The target is the ubiquinone/menaquinone biosynthesis C-methylase UbiE from Clostridium.

Target sequence: MNFYEKLSTVYDTVFSYNENTHKLLRETLNLSRGERFLDVACGTGTYSLALNKDGFSGCGVDLDNKMIEIAKTKSNELNNLGFNTMDMREINLQFHNTFNLIYCIGNSLVHLSNALEIEKAINDFYSILQENGYILIQIINYDRILKNNIKNLPTIQKDNVDFVRNYDYKKDENKIYFNTELRIQGDTNVYKGSTPLIPLKSKDLINIIKKCGFKDIEVFGDFKKSVFNIDSYGLIIRACK

Starting minibinder: MKRFRIKKVESSNEKGAKIELWGFDKKDKTFKIIFFDENNRSAGVTISAEEAKERKEAVKKVAKELGFSLTIEFEEVK

Predicted structure:
Amino acid sequence: MNFYEKLSTVYDTVFSYNENTHKLLRETLNLSRGERFLDVACGTGTYSLALNKDGFSGCGVDLDNKMIEIAKTKSNELNNLGFNTMDMREINLQFHNTFNLIYCIGNSLVHLSNALEIEKAINDFYSILQENGYILIQIINYDRILKNNIKNLPTIQKDNVDFVRNYDYKKDENKIYFNTELRIQGDTNVYKGSTPLIPLKSKDLINIIKKCGFKDIEVFGDFKKSVFNIDSYGLIIRACK
Amino acid sequence: MKRFRIKKVESSNEKGAKIELWGFDKKDKTFKIIFFDENNRSAGVTISAEEAKERKEAVKKVAKELGFSLTIEFEEVK
Repeated sequence: MNFYEKLSTVYDTVFSYNENTHKLLRETLNLSRGERFLDVACGTGTYSLALNKDGFSGCGVDLDNKMIEIAKTKSNELNNLGFNTMDMREINLQFHNTFNLIYCIGNSLVHLSNALEIEKAINDFYSILQENGYILIQIINYDRILKNNIKNLPTIQKDNVDFVRNYDYKKDENKIYFNTELRIQGDTNVYKGSTPLIPLKSKDLINIIKKCGFKDIEVFGDFKKSVFNIDSYGLIIRACK
Repeated sequence: MKRFRIKKVESSNEKGAKIELWGFDKKDKTFKIIFFDENNRSAGVTISAEEAKERKEAVKKVAKELGFSLTIEFEEVK
């Protein structure tokens, strides 16, 4: 069993529900208008399920079929909440002018291969979003990571799981290799992963969003809507079509 | 095989209800059609159809059976 397969079995333990994330997503939608969401790279569907419990209808997509299988199981086949195994690079093939909120959180956007793929993804969000709809994107603040040459993220230690997280910046490739180790109590194996990420800086992401046609761009350092600055842990952007 | 995206979906009935397409599951080769009534209550149908033509015909059939006015267009992606 490889790292990603093992991670999926403990995903909700490692990446648990955060009330502030849910609150920001919920306030961006209007329940009385029946507004709908698209959860891009939804994982096991944590926030899709939370929004659906609030009364919103929507869809979650993820490339990893095992994540989608878990999400479908948790949703118990609800009619107004859909989950699809889908590559985010292909969402413009499958949706048309449907959603009032498209969100891509959990640092998922920087898993794409290059800045052109990121730009295409955001352009596709624009094209399938209804007029006056919103995107909400969260990545890690790579301005901080690069400025301070940060090589280690805090180890996630929950219940019987240790999740070690390290960065290895390769400047000549313009990549940060996300190196991980997953240890589970009672399992003698150490599951290791290495994923090339794009260390996308705040100005570059904001410029891409503007170039794609979005307006009223808000930039936060966390899901509590704190003012974004170099010391912020996150880069959260909400923008209007 | 040629790839197609949805260019336009417009639907209604006299009560203001509508049809939406909620994507294609790449693994299961299925897609979901969602119906919203005038009070935003919903019902869904999952259909097995991989090709754009088959998906288009399935949506047209459902729309006709339920009395919806439907315009649906696909366009080829280069």

All structures and binding effects described here are computed predictions, and none has been measured.

## Variant 1

Q: What does K18Y+L21S+F24S+N40E do to the starting design, our first template?

A: It ranks worse, with no reliable pose. Removing binder Lys18 should relieve repulsion from target Arg36. However, the same binder strand trades Leu21 and Phe24 for small polar serines, which may loosen it where Phe24's backbone hydrogen-bonds to target Gln94. No single change can be blamed.

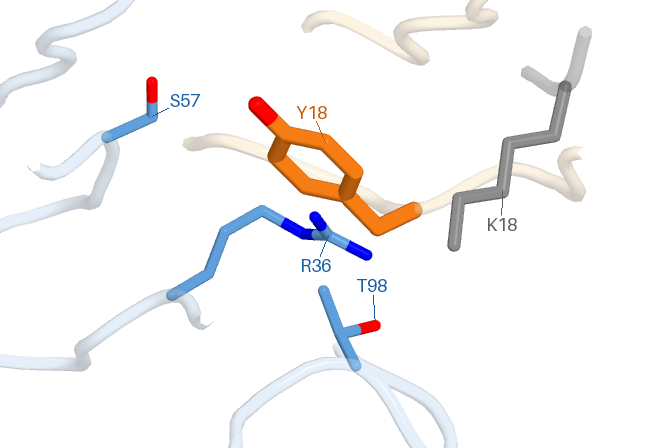
K18Y near target Arg36, Ser57 and Thr98, with the old side chain gray, the new one orange and target residues blue. The close-ups each come from a single predicted structure, whose polar contacts are dashed; the text follows the consensus of the predictions, so the two can differ.

## Variant 2

Q: How does F4I+I6H+W22G+G44Y fare?

A: Predicted affinity decreases, and the binder's placement becomes uncertain. In the template, Trp22 on the second strand lies against target Arg36, Ser57, Gly58, Asn80 and Leu81, a surface glycine cannot cover. That loss is a plausible cause, though binder Ile6, which rests on target His96, also changes.

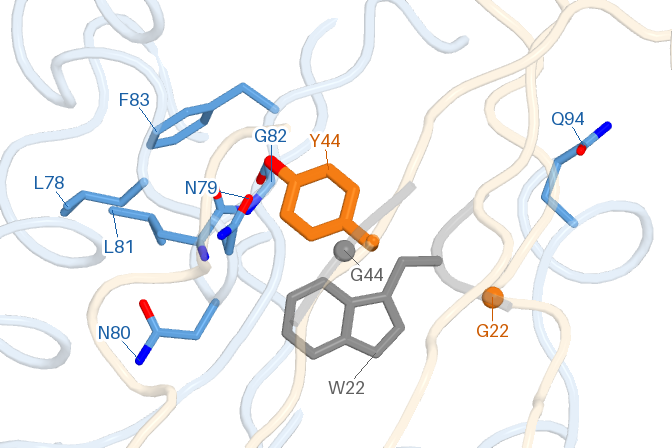
W22G and G44Y with target residues Leu78 through Phe83 and Gln94.

## Variant 3

Q: What happens with D25N+K32V+F36Y+K56A?

A: The set is predicted to weaken binding and yields no dependable pose. Neutral asparagine cannot reproduce binder Asp25's salt bridge to target Lys72, and valine lacks the amine through which binder Lys32 can hydrogen-bond to the backbone of target Leu78 and Asn79. Either loss could contribute.

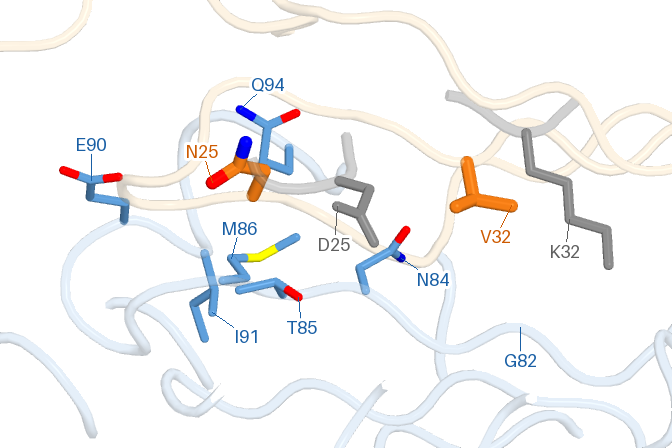
D25N and K32V with target Gly82, Asn84, Thr85 and Met86.

## Variant 4

Q: What is the effect of I6L+K8S+N40D+S42L?

A: The variant ranks worse, and its contacts cannot be assigned. Among these binder residues, only Ile6 has a firm contact in the template, with target His96. Leucine is equally hydrophobic but less suited to strands, so it may sit differently, although the other changes could matter too.

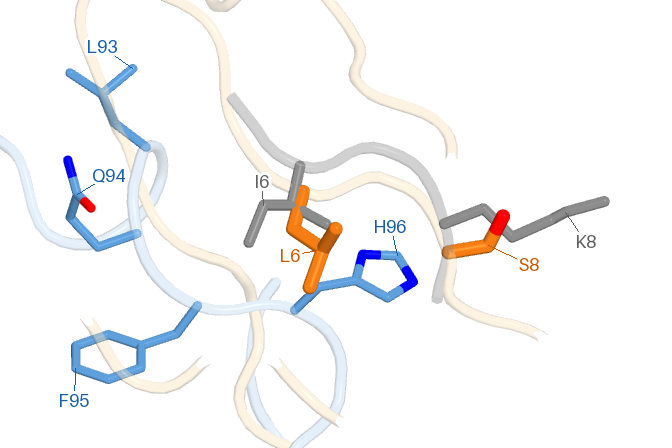
I6L and K8S beside target Leu93, Gln94, Phe95 and His96.

## Variant 5

Q: What does N40L do alone?

A: Predicted affinity decreases, leaving no trustworthy pose. Binder Asn40, on the fourth strand, only grazes target Arg33 and Gly34. Leucine may be a poor match for these polar surroundings, but such light contact does not establish a cause.

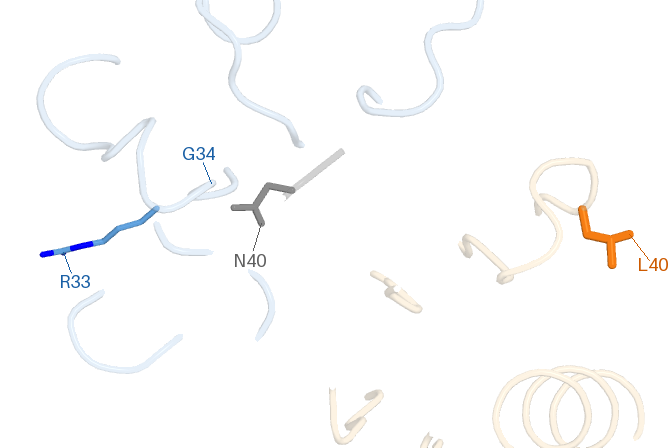
N40L beside target Arg33 and Gly34.

## Variant 6

Q: How does K53E compare with the template?

A: It ranks worse, and the binder has no well-defined placement. Lys53 sits in the binder's helix without any lasting target contact, so the interface does not explain the effect of this charge reversal.

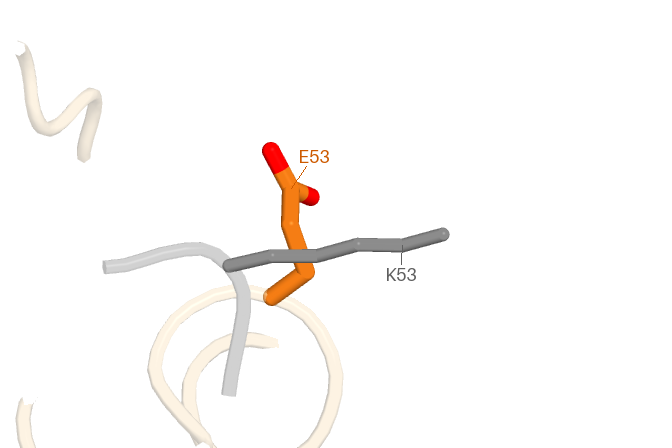
K53E, with no target residue close enough to be drawn.

## Variant 7

Q: What follows from A17E+D28N+I47L+K53E?

A: Binding is predicted to weaken, and the pose is unresolved. D28N removes the charge that pairs this binder loop position with target Lys72. The other positions make no regular target contact, but K53E already ranks worse alone, so the salt bridge may not be the whole explanation.

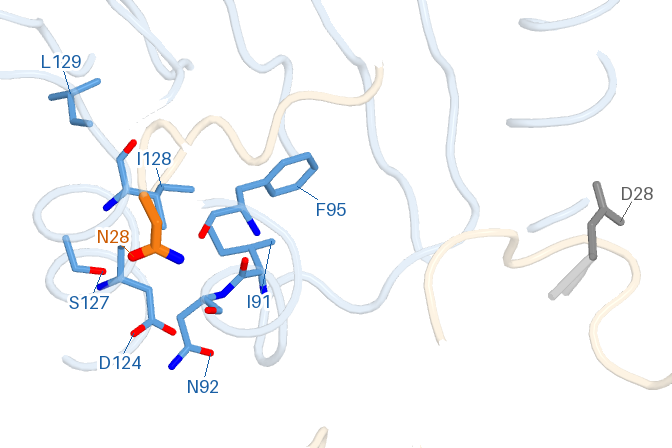
D28N with target residues including Ile91, Asn92 and Phe95.

## Variant 8

Q: What does I34A do?

A: Predicted affinity increases, and this variant becomes the template. Ile34, on the binder's third strand, only brushes target Asn79, and alanine makes no lasting contact. Elsewhere, binder Lys32 lets go of Asn79, while binder Ile6 gains packing against target Phe95. The smaller side chain may let the sheet settle differently on the target.

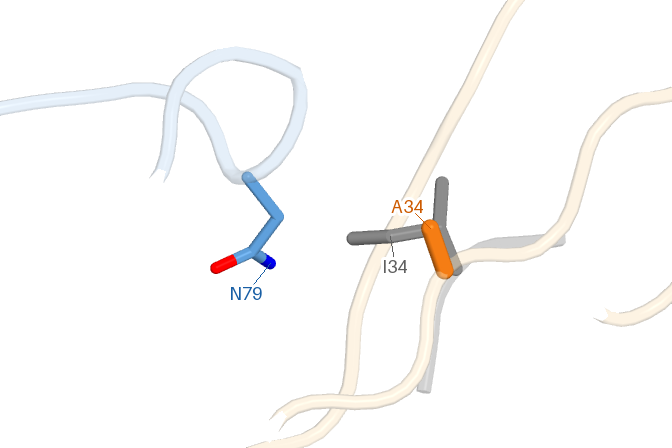
I34A beside target Asn79.

## Variant 9

Q: How does R5K+L21R+N40I+R55D fare?

A: It ranks far worse, with no credible pose. In the template, binder Arg5 rests on target Leu93, and binder Arg55 hydrogen-bonds to target Gln94 and the Leu93 backbone. Aspartate has neither arginine's reach nor its hydrogen-bond donors. L21R also puts a charge into a hydrophobic strand position, so several causes are possible.

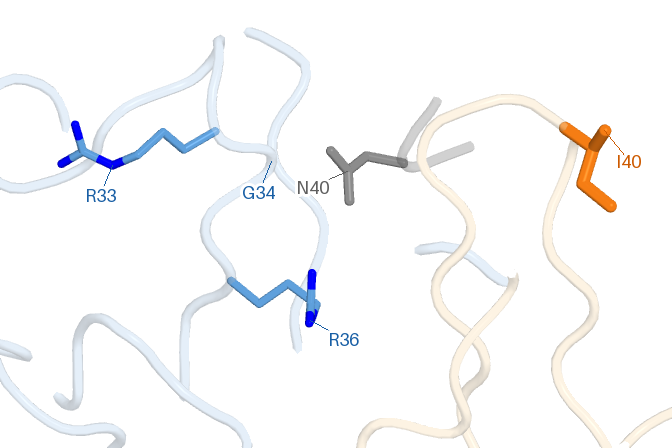
N40I beside target Arg33, Gly34 and Arg36.

## Variant 10

Q: What is the effect of K27V?

A: Predicted affinity is essentially unchanged, so the template stays. Valine in this binder loop keeps lysine's packing against target Asn65 and adds Thr85, while binder Lys32 gains a hydrogen bond to the target's Phe83 backbone. Position 27 apparently needs no charge, and extra contacts do not guarantee a better rank.

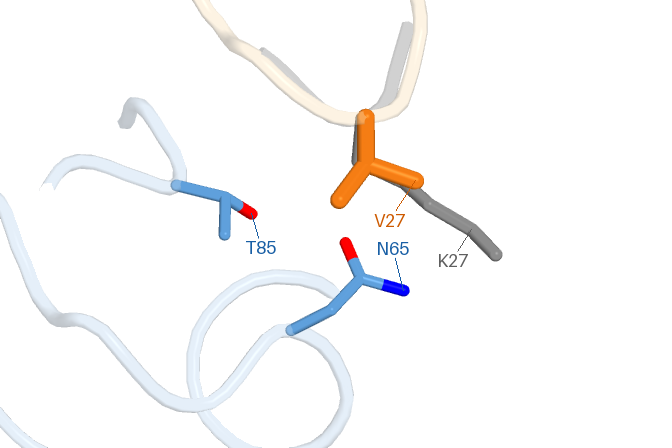
K27V beside target Asn65 and Thr85.

## Variant 11

Q: What happens with L21I+K27V+A43T?

A: The combination is predicted to strengthen binding and becomes the template. Binder Val27 again meets target Asn65 and Thr85. Binder Ile21 stays lightly against target Gln94, Phe95 and Thr98, and position 43 shifts its faint contact from target Asn79 to Asn80.

Binder Lys32 gains the Phe83 bond, and binder Asn40 now hydrogen-bonds to target Arg36 and the Arg33 backbone. Packing is lost between binder Ile6 and target Phe95, and between binder Phe36 and target Ser57. Since K27V alone is neutral, the gain probably involves isoleucine or threonine, both branched residues that favor strands.

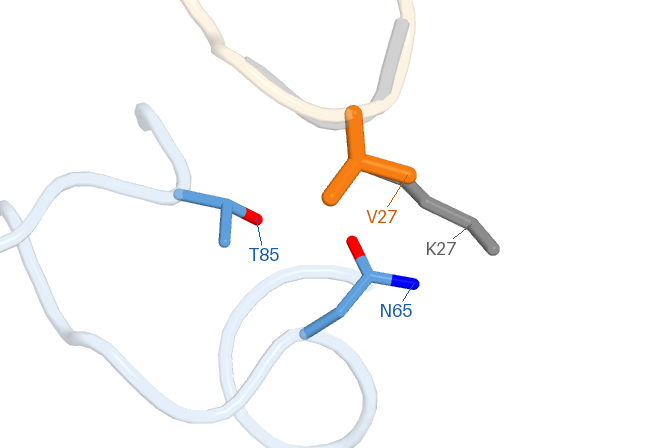
K27V with target Asn65 and Thr85.

## Variant 12

Q: What does K7Y+D25F+K32R+G44N do?

A: Predicted affinity decreases sharply, and no convincing pose emerges. Phenylalanine cannot supply binder Asp25's salt bridge to target Lys72 or its hydrogen bond to the Thr85 backbone. Larger side chains may also disturb binder Lys32's bonds to target Phe83 and Asn84, or binder Gly44's backbone bond to target Asn80.

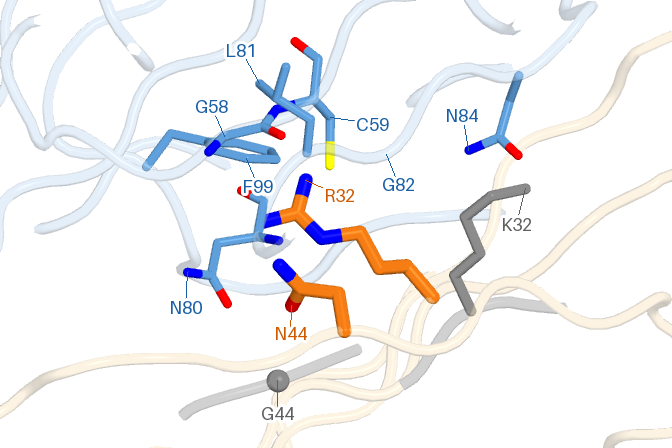
K32R and G44N with target Asn80, Leu81, Gly82 and Asn84.

## Variant 13

Q: How does A17G+D28E+R55K+V59A compare?

A: It ranks far better and becomes the template. Binder Glu28 keeps the salt bridge to target Lys72 with a longer side chain. On the binder's helix, Lys55 hydrogen-bonds to target Gln94, which Arg55 only skims in the preceding template. Positions 17 and 59 remain without stable target contacts.

Binder Ile6 gains packing against target Gln94 and Phe95, and binder Phe24 trades its backbone bond to Gln94 for packing. Binder Lys32 stops packing against target Asn84, and binder Asn40 loses its bond to target Arg33. A closer fit around Gln94 may explain the gain, but no change is tested alone.

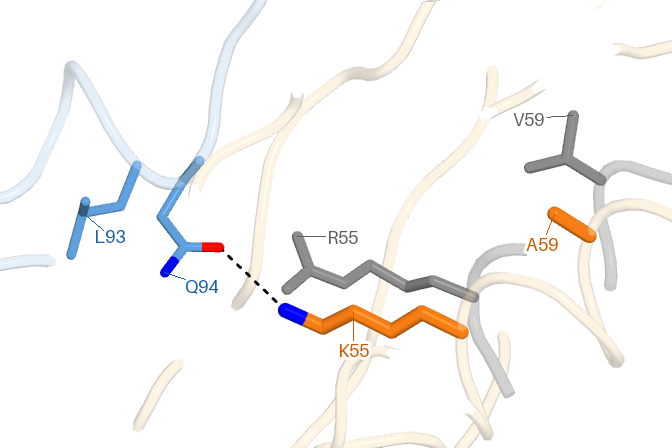
R55K and V59A near target Leu93 and Gln94.

## Variant 14

Q: What does F24S do alone?

A: It is predicted to weaken binding greatly, leaving the pose undetermined. Binder Phe24 lays its ring against target Gln94, and serine is too small to replace that surface. The ring may also support the binder's own fold. This result makes F24S a suspect in variant 1 as well.

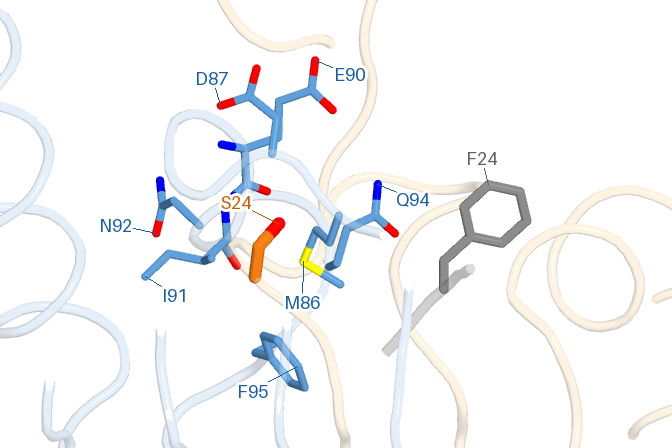
F24S with target Met86, Glu90, Ile91, Gln94 and Phe95.

## Variant 15

Q: What follows from K18Y+I19L+G23F+S42F?

A: The variant ranks far worse and cannot be placed reliably. Binder Gly23 lies close to target Asn84, Met86, Gln94 and Phe95, where a ring may not fit. S42F also removes the hydroxyl with which binder Ser42 can bond to target Asn80. As in variant 1, any relief from removing binder Lys18's charge near target Arg36 is not enough.

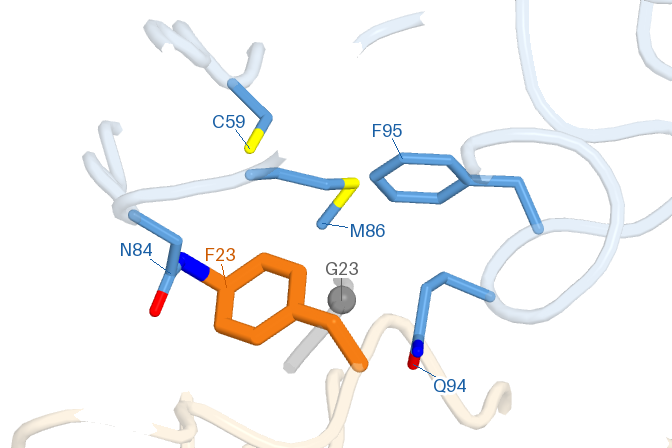
G23F among target Cys59, Asn84, Met86, Gln94 and Phe95.

## What the predictions favor

The best design is variant 13, which carries A17G+L21I+K27V+D28E+I34A+A43T+R55K+V59A. It ranks far better than the start, and its interface is predicted with confidence.

Final minibinder: MKRFRIKKVESSNEKGGKIEIWGFDKVEKTFKIAFFDENNRSTGVTISAEEAKEKKEAAKKVAKELGFSLTIEFEEVK

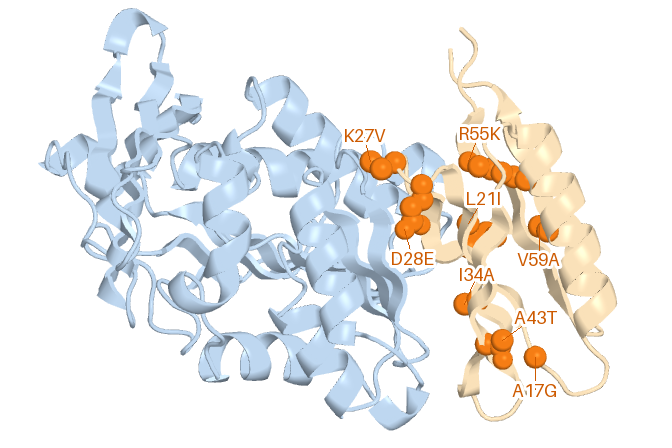
The final complex, with the target pale blue, the binder pale orange and side chains that differ from the start as orange spheres.

The predictions favor a binder strand running along target Asn84 and Thr85, with large aromatic residues at positions 22 and 24. Binder Trp22 covers target Ser57 to Cys59, Asn80 and Leu81, while binder Phe24, whose importance is tested alone, meets target Gln94. Hydrophobic Ile6 on the binder covers target Gln94 to His96.

Acidic binder side chains face the target's positive charges: Asp25 and Glu28 pair with Lys72, and Glu20 with Arg36. Binder Lys32, Asn40, Ser42 and Lys55 supply hydrogen bonds to target Asn84, Arg36, Asn80 and Gln94, respectively. Alanine is preferred over isoleucine at binder position 34, and position 27 accepts lysine or valine.

Single changes argue against serine at binder position 24, leucine at 40 and glutamate at 53. Evidence from combined changes is less certain, but suggests avoiding the loss of Trp22, neutral residues at 25 and 28, and bulky ones at 23, 42 and 44.